# Design review: a helical minibinder against Gluconobacter Cas2

The target was the CRISPR-associated endonuclease Cas2 from Gluconobacter, or possibly one domain of it.

Target sequence: MTSWIVSYDLRNAEGSQDYQPLWDYLKAHGAHRVQKSLWFLASPLSAKDLTKMLQSLIHPKDRILVAELVTNSWWVNAMPGTNDWVKANPPSR

Starting binder, 67 residues: MSKRRREAVERLITLLADFEFLAQQILRDKRTGASAERTRYREELFREMAEDFMEQFFAFLEEEEDD

Structure prediction before any mutation:
Amino acid sequence: MTSWIVSYDLRNAEGSQDYQPLWDYLKAHGAHRVQKSLWFLASPLSAKDLTKMLQSLIHPKDRILVAELVTNSWWVNAMPGTNDWVKANPPSR
Amino acid sequence: MSKRRREAVERLITLLADFEFLAQQILRDKRTGASAERTRYREELFREMAEDFMEQFFAFLEEEEDD
């Protein structure tokens, strides 16, 4: 199990793209929203496999980044519950 | 079972759950009349993920215990 940072840029220019599957996936996997467009997510998948799964839930022209959350990480004014999430899902390295 | 093999099983189980979720979204696209572009994009990614899964699954079946 690895803790991931997931960041996206969902383009409004494509109009009525339905992102509910993305929100449902993130919620089903206990992801925590840290910033407006950035989540922490625990998954046993590789970064590549996790990115492909998330890519399938957004528009082809949307942007997404998946990076490993490591112990040498820091944040300021994260959304409530971030520290508790990291305690429950600590970085593996 | 070794830690490495347990982790591999966990990844395989997670990919199977992801396949079910993705298949439901493909069906949802058909019910909601999603564009051909959106549907083709998801189906292409689904094919890629299935190929990756099969590679991981066969590698798992062919591995011996690490210790």
């Amino acid at each position: 199990m690895t803790s991931w940072i997931v960041s996206y840029d969902l383009r409004n220019a494509e109009g009525s793209q339905d992102y509910q599957p993305l929100w449902d996936y993130l919620k089903a996997h206990g992801a925590h929203r840290v910033q407006k467009s950035l989540w922490f997510l625990a998954s046993p998948l590789s970064a590549k496999d996790l990115t492909k799964m998330l890519q399938s839930l957004i528009h082809p022209k949307d942007r997404i980044l998946v990076a490993e959350l490591v112990t040498n990480s820091w944040w300021v004014n994260a959304m409530p519950g971030t520290n508790d999430w990291v305690k429950a899902n600590p970085p593996s390295r | 079972m070794s830690k490495r093999r347990r982790e591999a099983v966990e990844r395989l189980i997670t990919l199977l759950a992801d396949f079910e979720f993705l298949a439901q979204q493909i069906l949802r696209d058909k019910r909601t009349g999603a564009s051909a572009e959106r549907t083709r994009y998801r189906e292409e990614l689904f094919r890629e993920m299935a190929e990756d899964f099969m590679e991981q699954f066969f590698a798992f079946l062919e591995e011996e215990e690490d210790d």

The site centred on two helical stretches of the target, one presenting Pro21 and Tyr25, the other Asp49, Lys52, Met53, Gln55, Ser56 and Leu57. Target loops supplied Pro44 and Leu45 at one edge, and Gln17, Asp18 and Ile58 through Pro60 at the other. The binder covered this surface with two helices.

Every effect on binding described here came from a computed assessment of modelled structures, with nothing measured experimentally. Each round made substitutions in the incumbent, the best design up to that point.

## The edges at target Pro60 and Pro44

Round 1 changed binder Tyr41 to Trp, in helix 2, and was predicted to be neutral. The tyrosine had hydrogen-bonded to target Gln55 and rested against Gln55 and Pro60. Tryptophan gave up the bond but spread onto Ser56 and His59, so broader packing may have offset the polar loss. The starting design remained the incumbent.

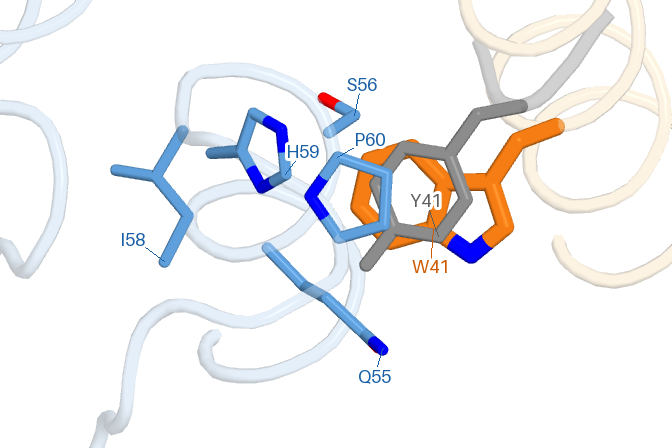
Binder Tyr41 (gray) to Trp (orange), with target Gln55, Ser56, Ile58, His59 and Pro60 in blue. In every panel, a dashed line is a polar contact in that particular model; the discussion ignores those that don't recur across predictions.

Round 2 combined Glu10 to Ala and Arg11 to Val in helix 1 with Arg38 to Lys in helix 2, and predicted affinity hardly moved. Both smaller helix 1 residues still met target Pro44. Arg38 had grazed target Gln17 and Asp18, whereas lysine brushed only Gln17, and binder Tyr41 stopped packing against Gln55. The set was not kept.

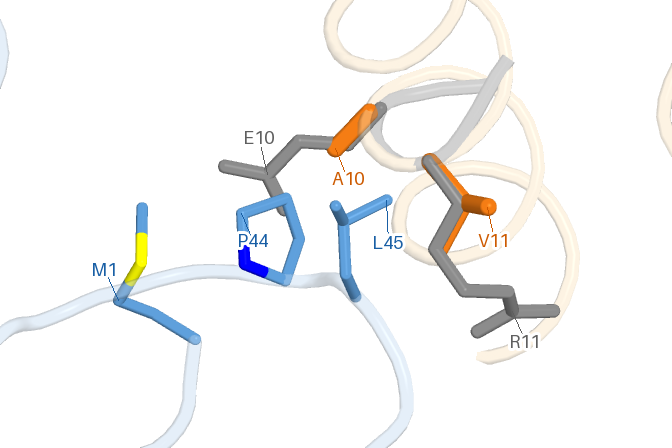
Arg11 to Val and Glu10 to Ala, beside target Met1, Pro44 and Leu45.

In round 3, Arg11 to Ile alone scored about level with the incumbent and was set aside. Isoleucine lay against target Pro44 as arginine had, while binder Leu15 lost touch with target Asp49. The positive charge at position 11 appeared dispensable.

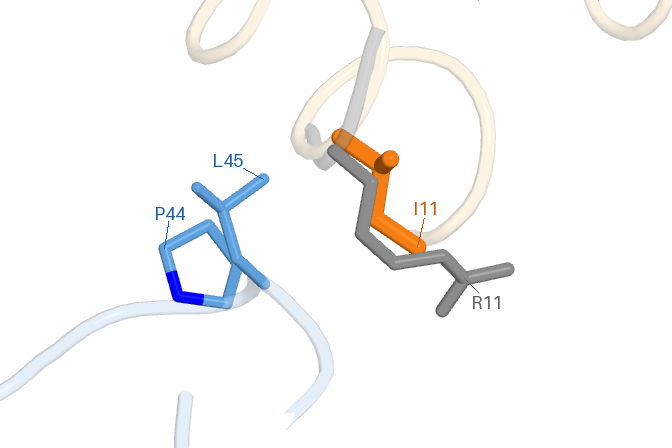
Arg11 to Ile, with target Pro44 and Leu45.

Round 4 brought together Arg5 to Gln, Gln25 to Leu and Tyr41 to His, and came out ahead in the prediction. Position 5 had no lasting target contact in either form. Leu25, in helix 1, kept the glutamine's contact with target Pro21, offering that ring a more nonpolar partner. His41 still packed against target Gln55 and Pro60, and now hydrogen-bonded to the backbone of Gln55 and Ile58. Either interface change could have helped, but neither was isolated. All three substitutions were carried forward.

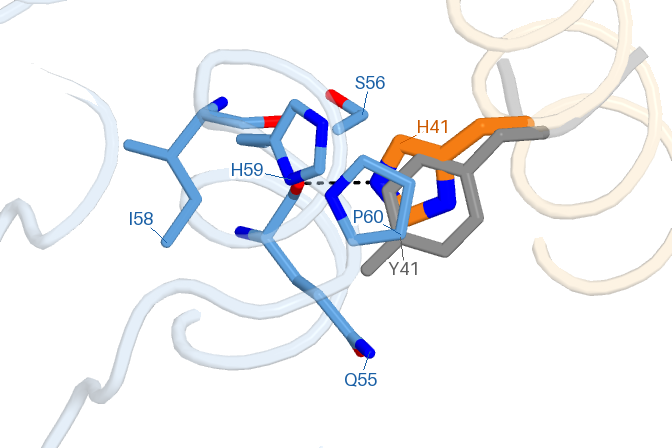
Tyr41 to His, among target Gln55, Ser56, Ile58, His59 and Pro60.

## Polar side chains around target Tyr25 and the flanking loops

Round 5, Thr14 to Asp in helix 1, was predicted to weaken binding and was dropped. Both residues sat against target Pro44 and Leu45, and binder Glu37 gained a contact with target Pro60, so lost contacts did not explain the result. A likely cost was the partial removal of water from a carboxylate placed against nonpolar side chains.

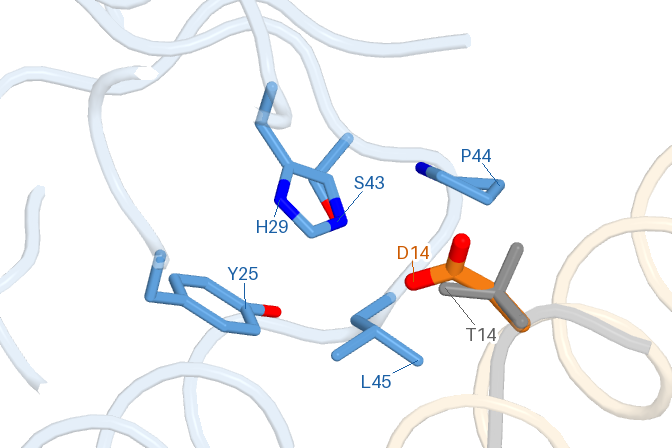
Thr14 to Asp, near target Tyr25, His29, Ser43, Pro44 and Leu45.

With Asp18 to Ser in round 6, predicted affinity fell. From helix 1, the aspartate had hydrogen-bonded to target Tyr25 and packed against Tyr25 and Met53. Serine retained only Met53, and binder His41 also lost its bond to the target Ile58 backbone. Serine was perhaps too short to fill this space, and Asp18 stayed.

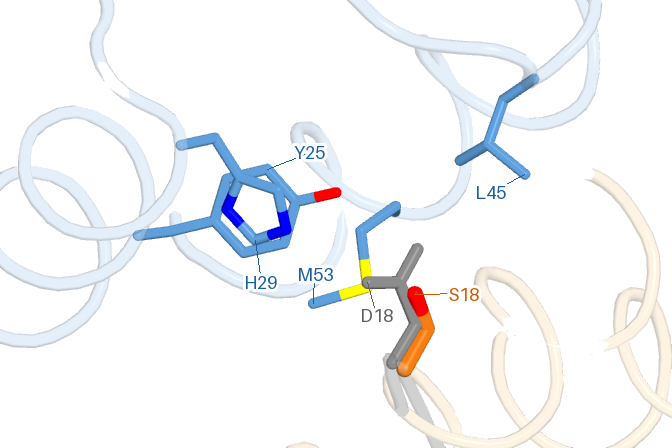
Asp18 to Ser, facing target Tyr25, His29, Leu45 and Met53.

Round 7 paired Arg38 to Asn with Asp52 to Phe, both in helix 2, and scored below the incumbent. Position 38 exchanged packing against target His59 for a hydrogen bond to Gln17. Phe52 leaned on target Lys48 and Lys52 and removed a like-charge approach to Asp49, but sacrificed the salt bridge to Lys52. Binder Leu15 and Gln56 also lost their contacts with target Asp49, and His41 its bond to Ile58. These losses may have outweighed the gains, though neither substitution could be blamed alone. Both were discarded.

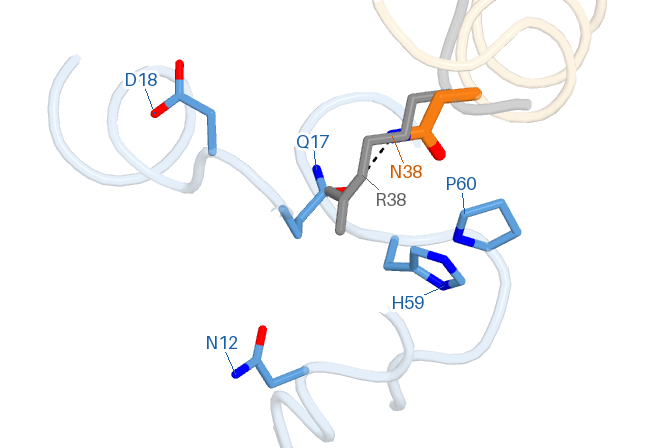
Arg38 to Asn, with target Asn12, Gln17, Asp18, His59 and Pro60.

Glu10 to Gln, in round 8, left predicted affinity essentially unchanged and was not adopted. The amide touched target Pro44 as the acid had, and binder Glu37 picked up target Pro60. Simply removing this charge seemed to offer little.

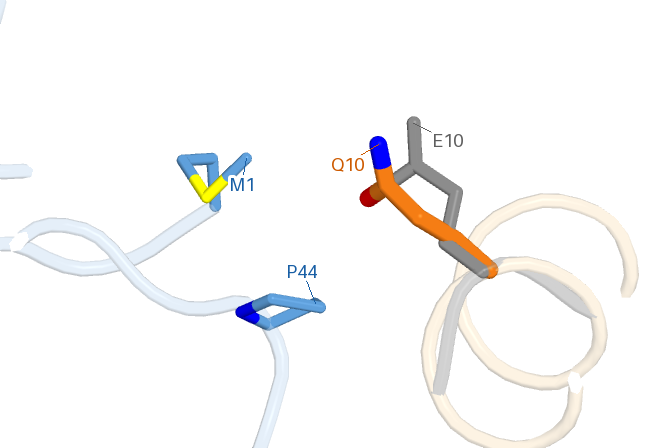
Glu10 to Gln, next to target Met1 and Pro44.

## The target helix from Asp49 to Leu57

Round 9 changed Arg42 to Glu in helix 2 and was predicted to be strongly deleterious. Arginine had hydrogen-bonded to the backbone of target Ser56. The variant could not be placed reliably on the target, so its contacts were unknown. Glutamate is shorter and cannot normally donate a hydrogen bond to a backbone carbonyl, which plausibly accounted for the loss. Arg42 was retained.

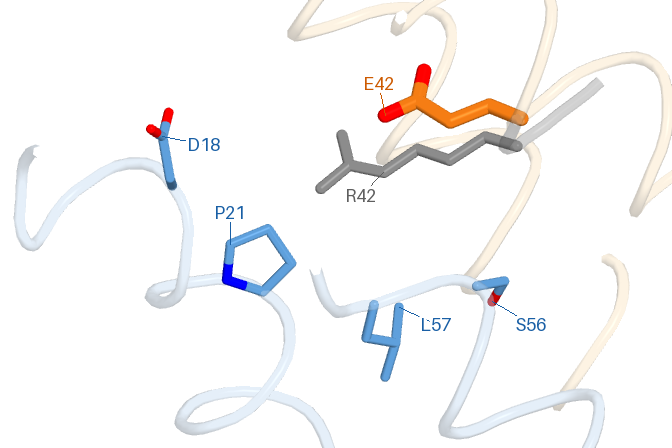
Arg42 to Glu, with the variant overlaid on the earlier design's pose, near target Asp18, Pro21, Ser56 and Leu57.

Predicted affinity rose in round 10, on changing binder Met49 to Leu in helix 2. Leucine preserved the methionine's packing against target Lys52 and Met53 and added target Asp49. Binder Glu48 now also packed against target Lys52, and binder Asp52 against Asp49, although Leu15 slipped away from Asp49. The branched, less flexible side chain may have seated the helices more snugly. This variant became the incumbent.

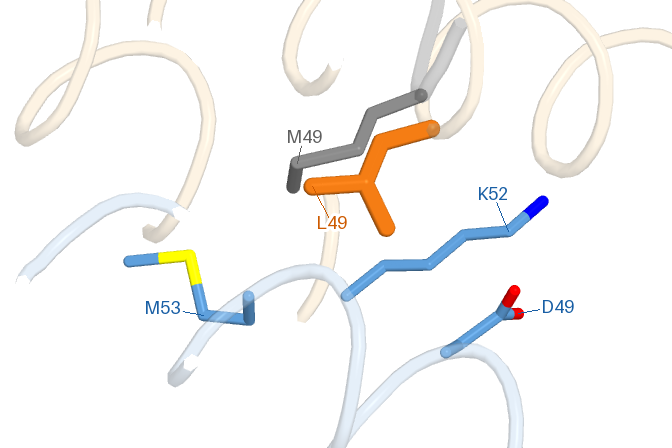
Binder Met49 to Leu, against target Asp49, Lys52 and Met53.

Round 11, Leu22 to Ala in helix 1, came out far behind in the prediction and was rejected. Leucine had covered target Met53 and Ser56, and no trustworthy bound arrangement emerged with alanine. Trimming the side chain to a methyl group probably left a gap at the centre of the interface.

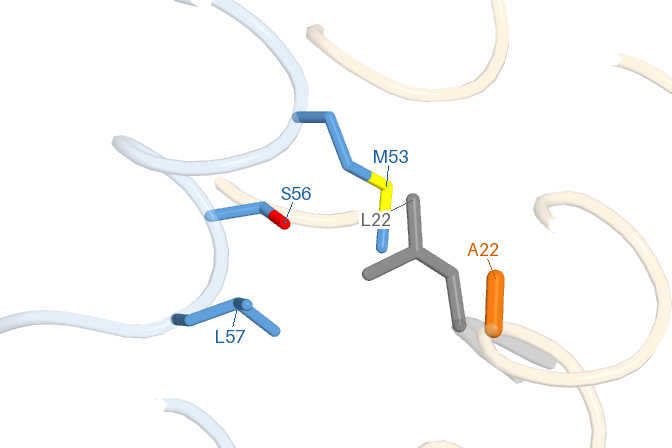
Leu22 to Ala, with target Met53, Ser56 and Leu57.

Round 12 combined Leu15 to Ala, His41 to Trp and Glu48 to Leu, and predicted affinity fell sharply. Ala15, in helix 1, no longer reached target Leu45. Trp41 kept the packing and the Gln55 backbone bond but lost the bond to target Ile58. Leu48, in helix 2, only skimmed target Lys52, with which glutamate had formed a salt bridge. Elsewhere, binder Arg42 gained packing against Ser56 and Glu10 left Pro44. The damage may have accumulated across all three sites, and none of the substitutions was kept.

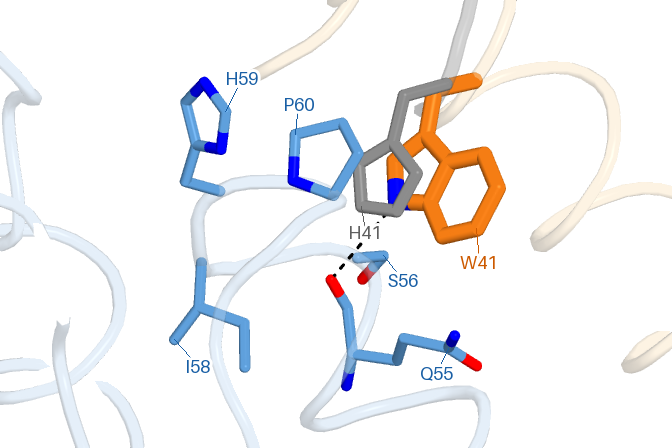
His41 to Trp, beside target Gln55, Ser56, Ile58, His59 and Pro60.

## Binder helix 1, between target Pro44 and Pro21

In round 13, Asp18 to Ile was predicted to be neutral. Isoleucine lost target Tyr25, hydrogen bond included, but held Met53 and reached Leu45. Binder Phe21 lost its contacts with target Pro21 and Met53, as did Leu22 with Met53. Set beside the serine result, this suggested that enough nonpolar bulk could compensate for the missing bond. The incumbent kept Asp18.

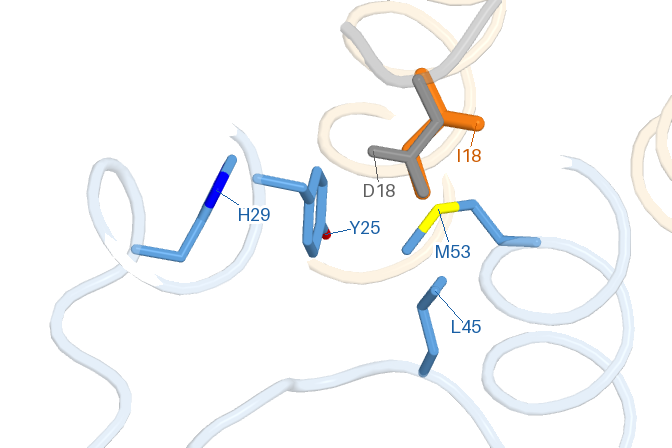
Asp18 to Ile, among target Tyr25, His29, Leu45 and Met53.

Round 14 changed Glu10 to Leu and was predicted to strengthen binding. Target Pro44 was the partner both before and after, so no new contact explained the gain. Glutamine had made no clear difference here, nor had alanine within a combination, suggesting that the proline favored a side chain both nonpolar and reasonably large. Leu10 was carried forward.

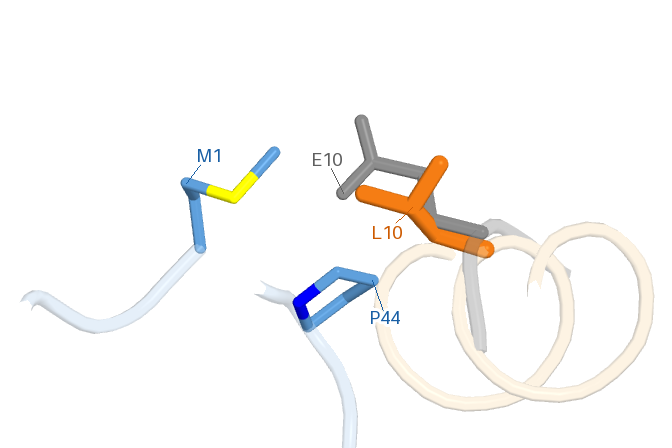
Glu10 to Leu, alongside target Met1 and Pro44.

Round 15 joined Phe21 to Met with two helix 2 substitutions, Leu45 to Gln and Gln56 to Lys, and scored far below the incumbent. Met21 held target Pro21 and Tyr25 but lost Met53 and Leu57. Gln45 kept target Ser56 but lost Lys52 and Gln55. Lys56 replaced a hydrogen bond to target Asp49 with a salt bridge, while the packing gained in round 10 disappeared. Thinner central packing was a plausible cause, although the individual effects could not be separated. The incumbent stood.

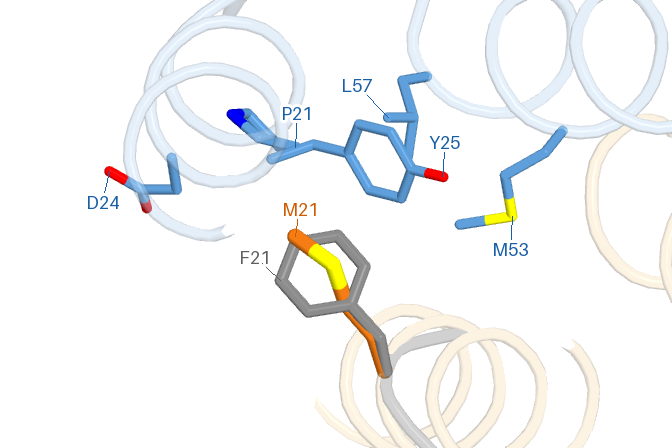
Binder Phe21 to Met, with target Pro21, Asp24, Tyr25, Met53 and Leu57.

Round 16 paired Phe21 to Tyr with Asp67 to Ser and was predicted to be beneficial. Tyrosine kept an aromatic ring against target Pro21, Tyr25 and Leu57, gave up Met53, and added a hydrogen bond to the Pro21 backbone. Position 67, at the binder's C-terminus, made no persistent target contact before or after. The new bond was therefore the likelier explanation, though tyrosine was never tested alone. Both substitutions were kept.

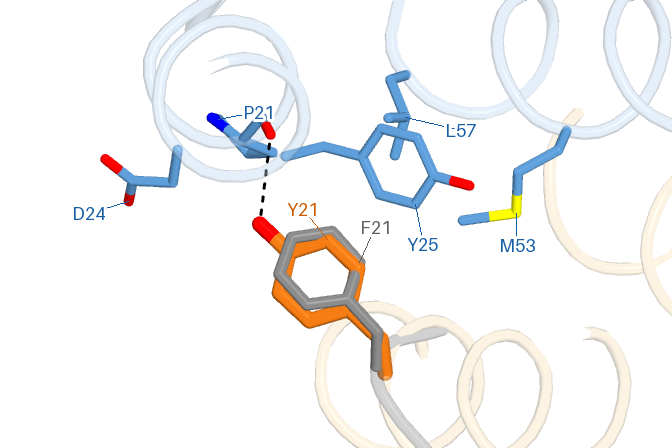
Binder Phe21 to Tyr, with target Pro21, Asp24, Tyr25, Met53 and Leu57.

## The interface as a whole

The round 16 design was the best overall, with a confidently modelled interface and predicted binding far stronger than at the start. It carried Arg5 to Gln, Glu10 to Leu, Phe21 to Tyr, Gln25 to Leu, Tyr41 to His, Met49 to Leu and Asp67 to Ser.

Final binder sequence: MSKRQREAVLRLITLLADFEYLAQLILRDKRTGASAERTRHREELFRELAEDFMEQFFAFLEEEEDS

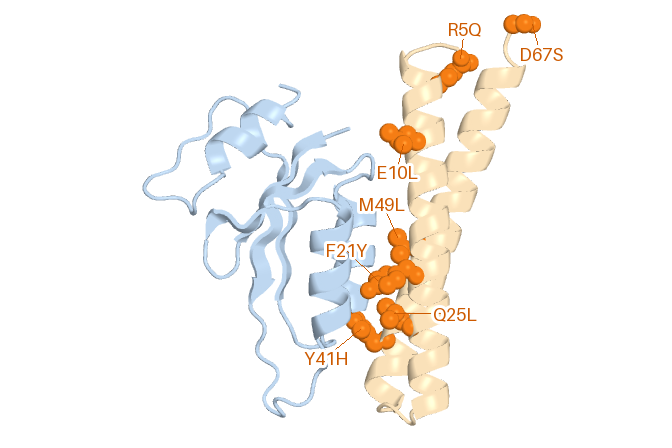
The final complex, with the target pale blue, the binder pale orange and side chains that differ from the start as orange spheres.

The predictions favored a nonpolar core over target Met53, with leucines at binder positions 22 and 49, supported by Arg42 reaching the target Ser56 backbone. At the target Pro44 edge they preferred leucine at position 10 and tolerated variety at 11. Position 18 accepted either a hydrogen-bonding aspartate or a bulkier, nonpolar isoleucine.

Combined substitutions gave less certain support to binder Tyr21 and Leu25 around target Pro21, His41 bonding to the target backbone at Gln55 and Ile58, leucines at binder 15 and 45, and acidic residues at binder 48 and 52 facing target Lys52. The clearest things to avoid, according to the predictions, were glutamate at binder 42 and alanine at 22, followed by aspartate at 14 and serine at 18.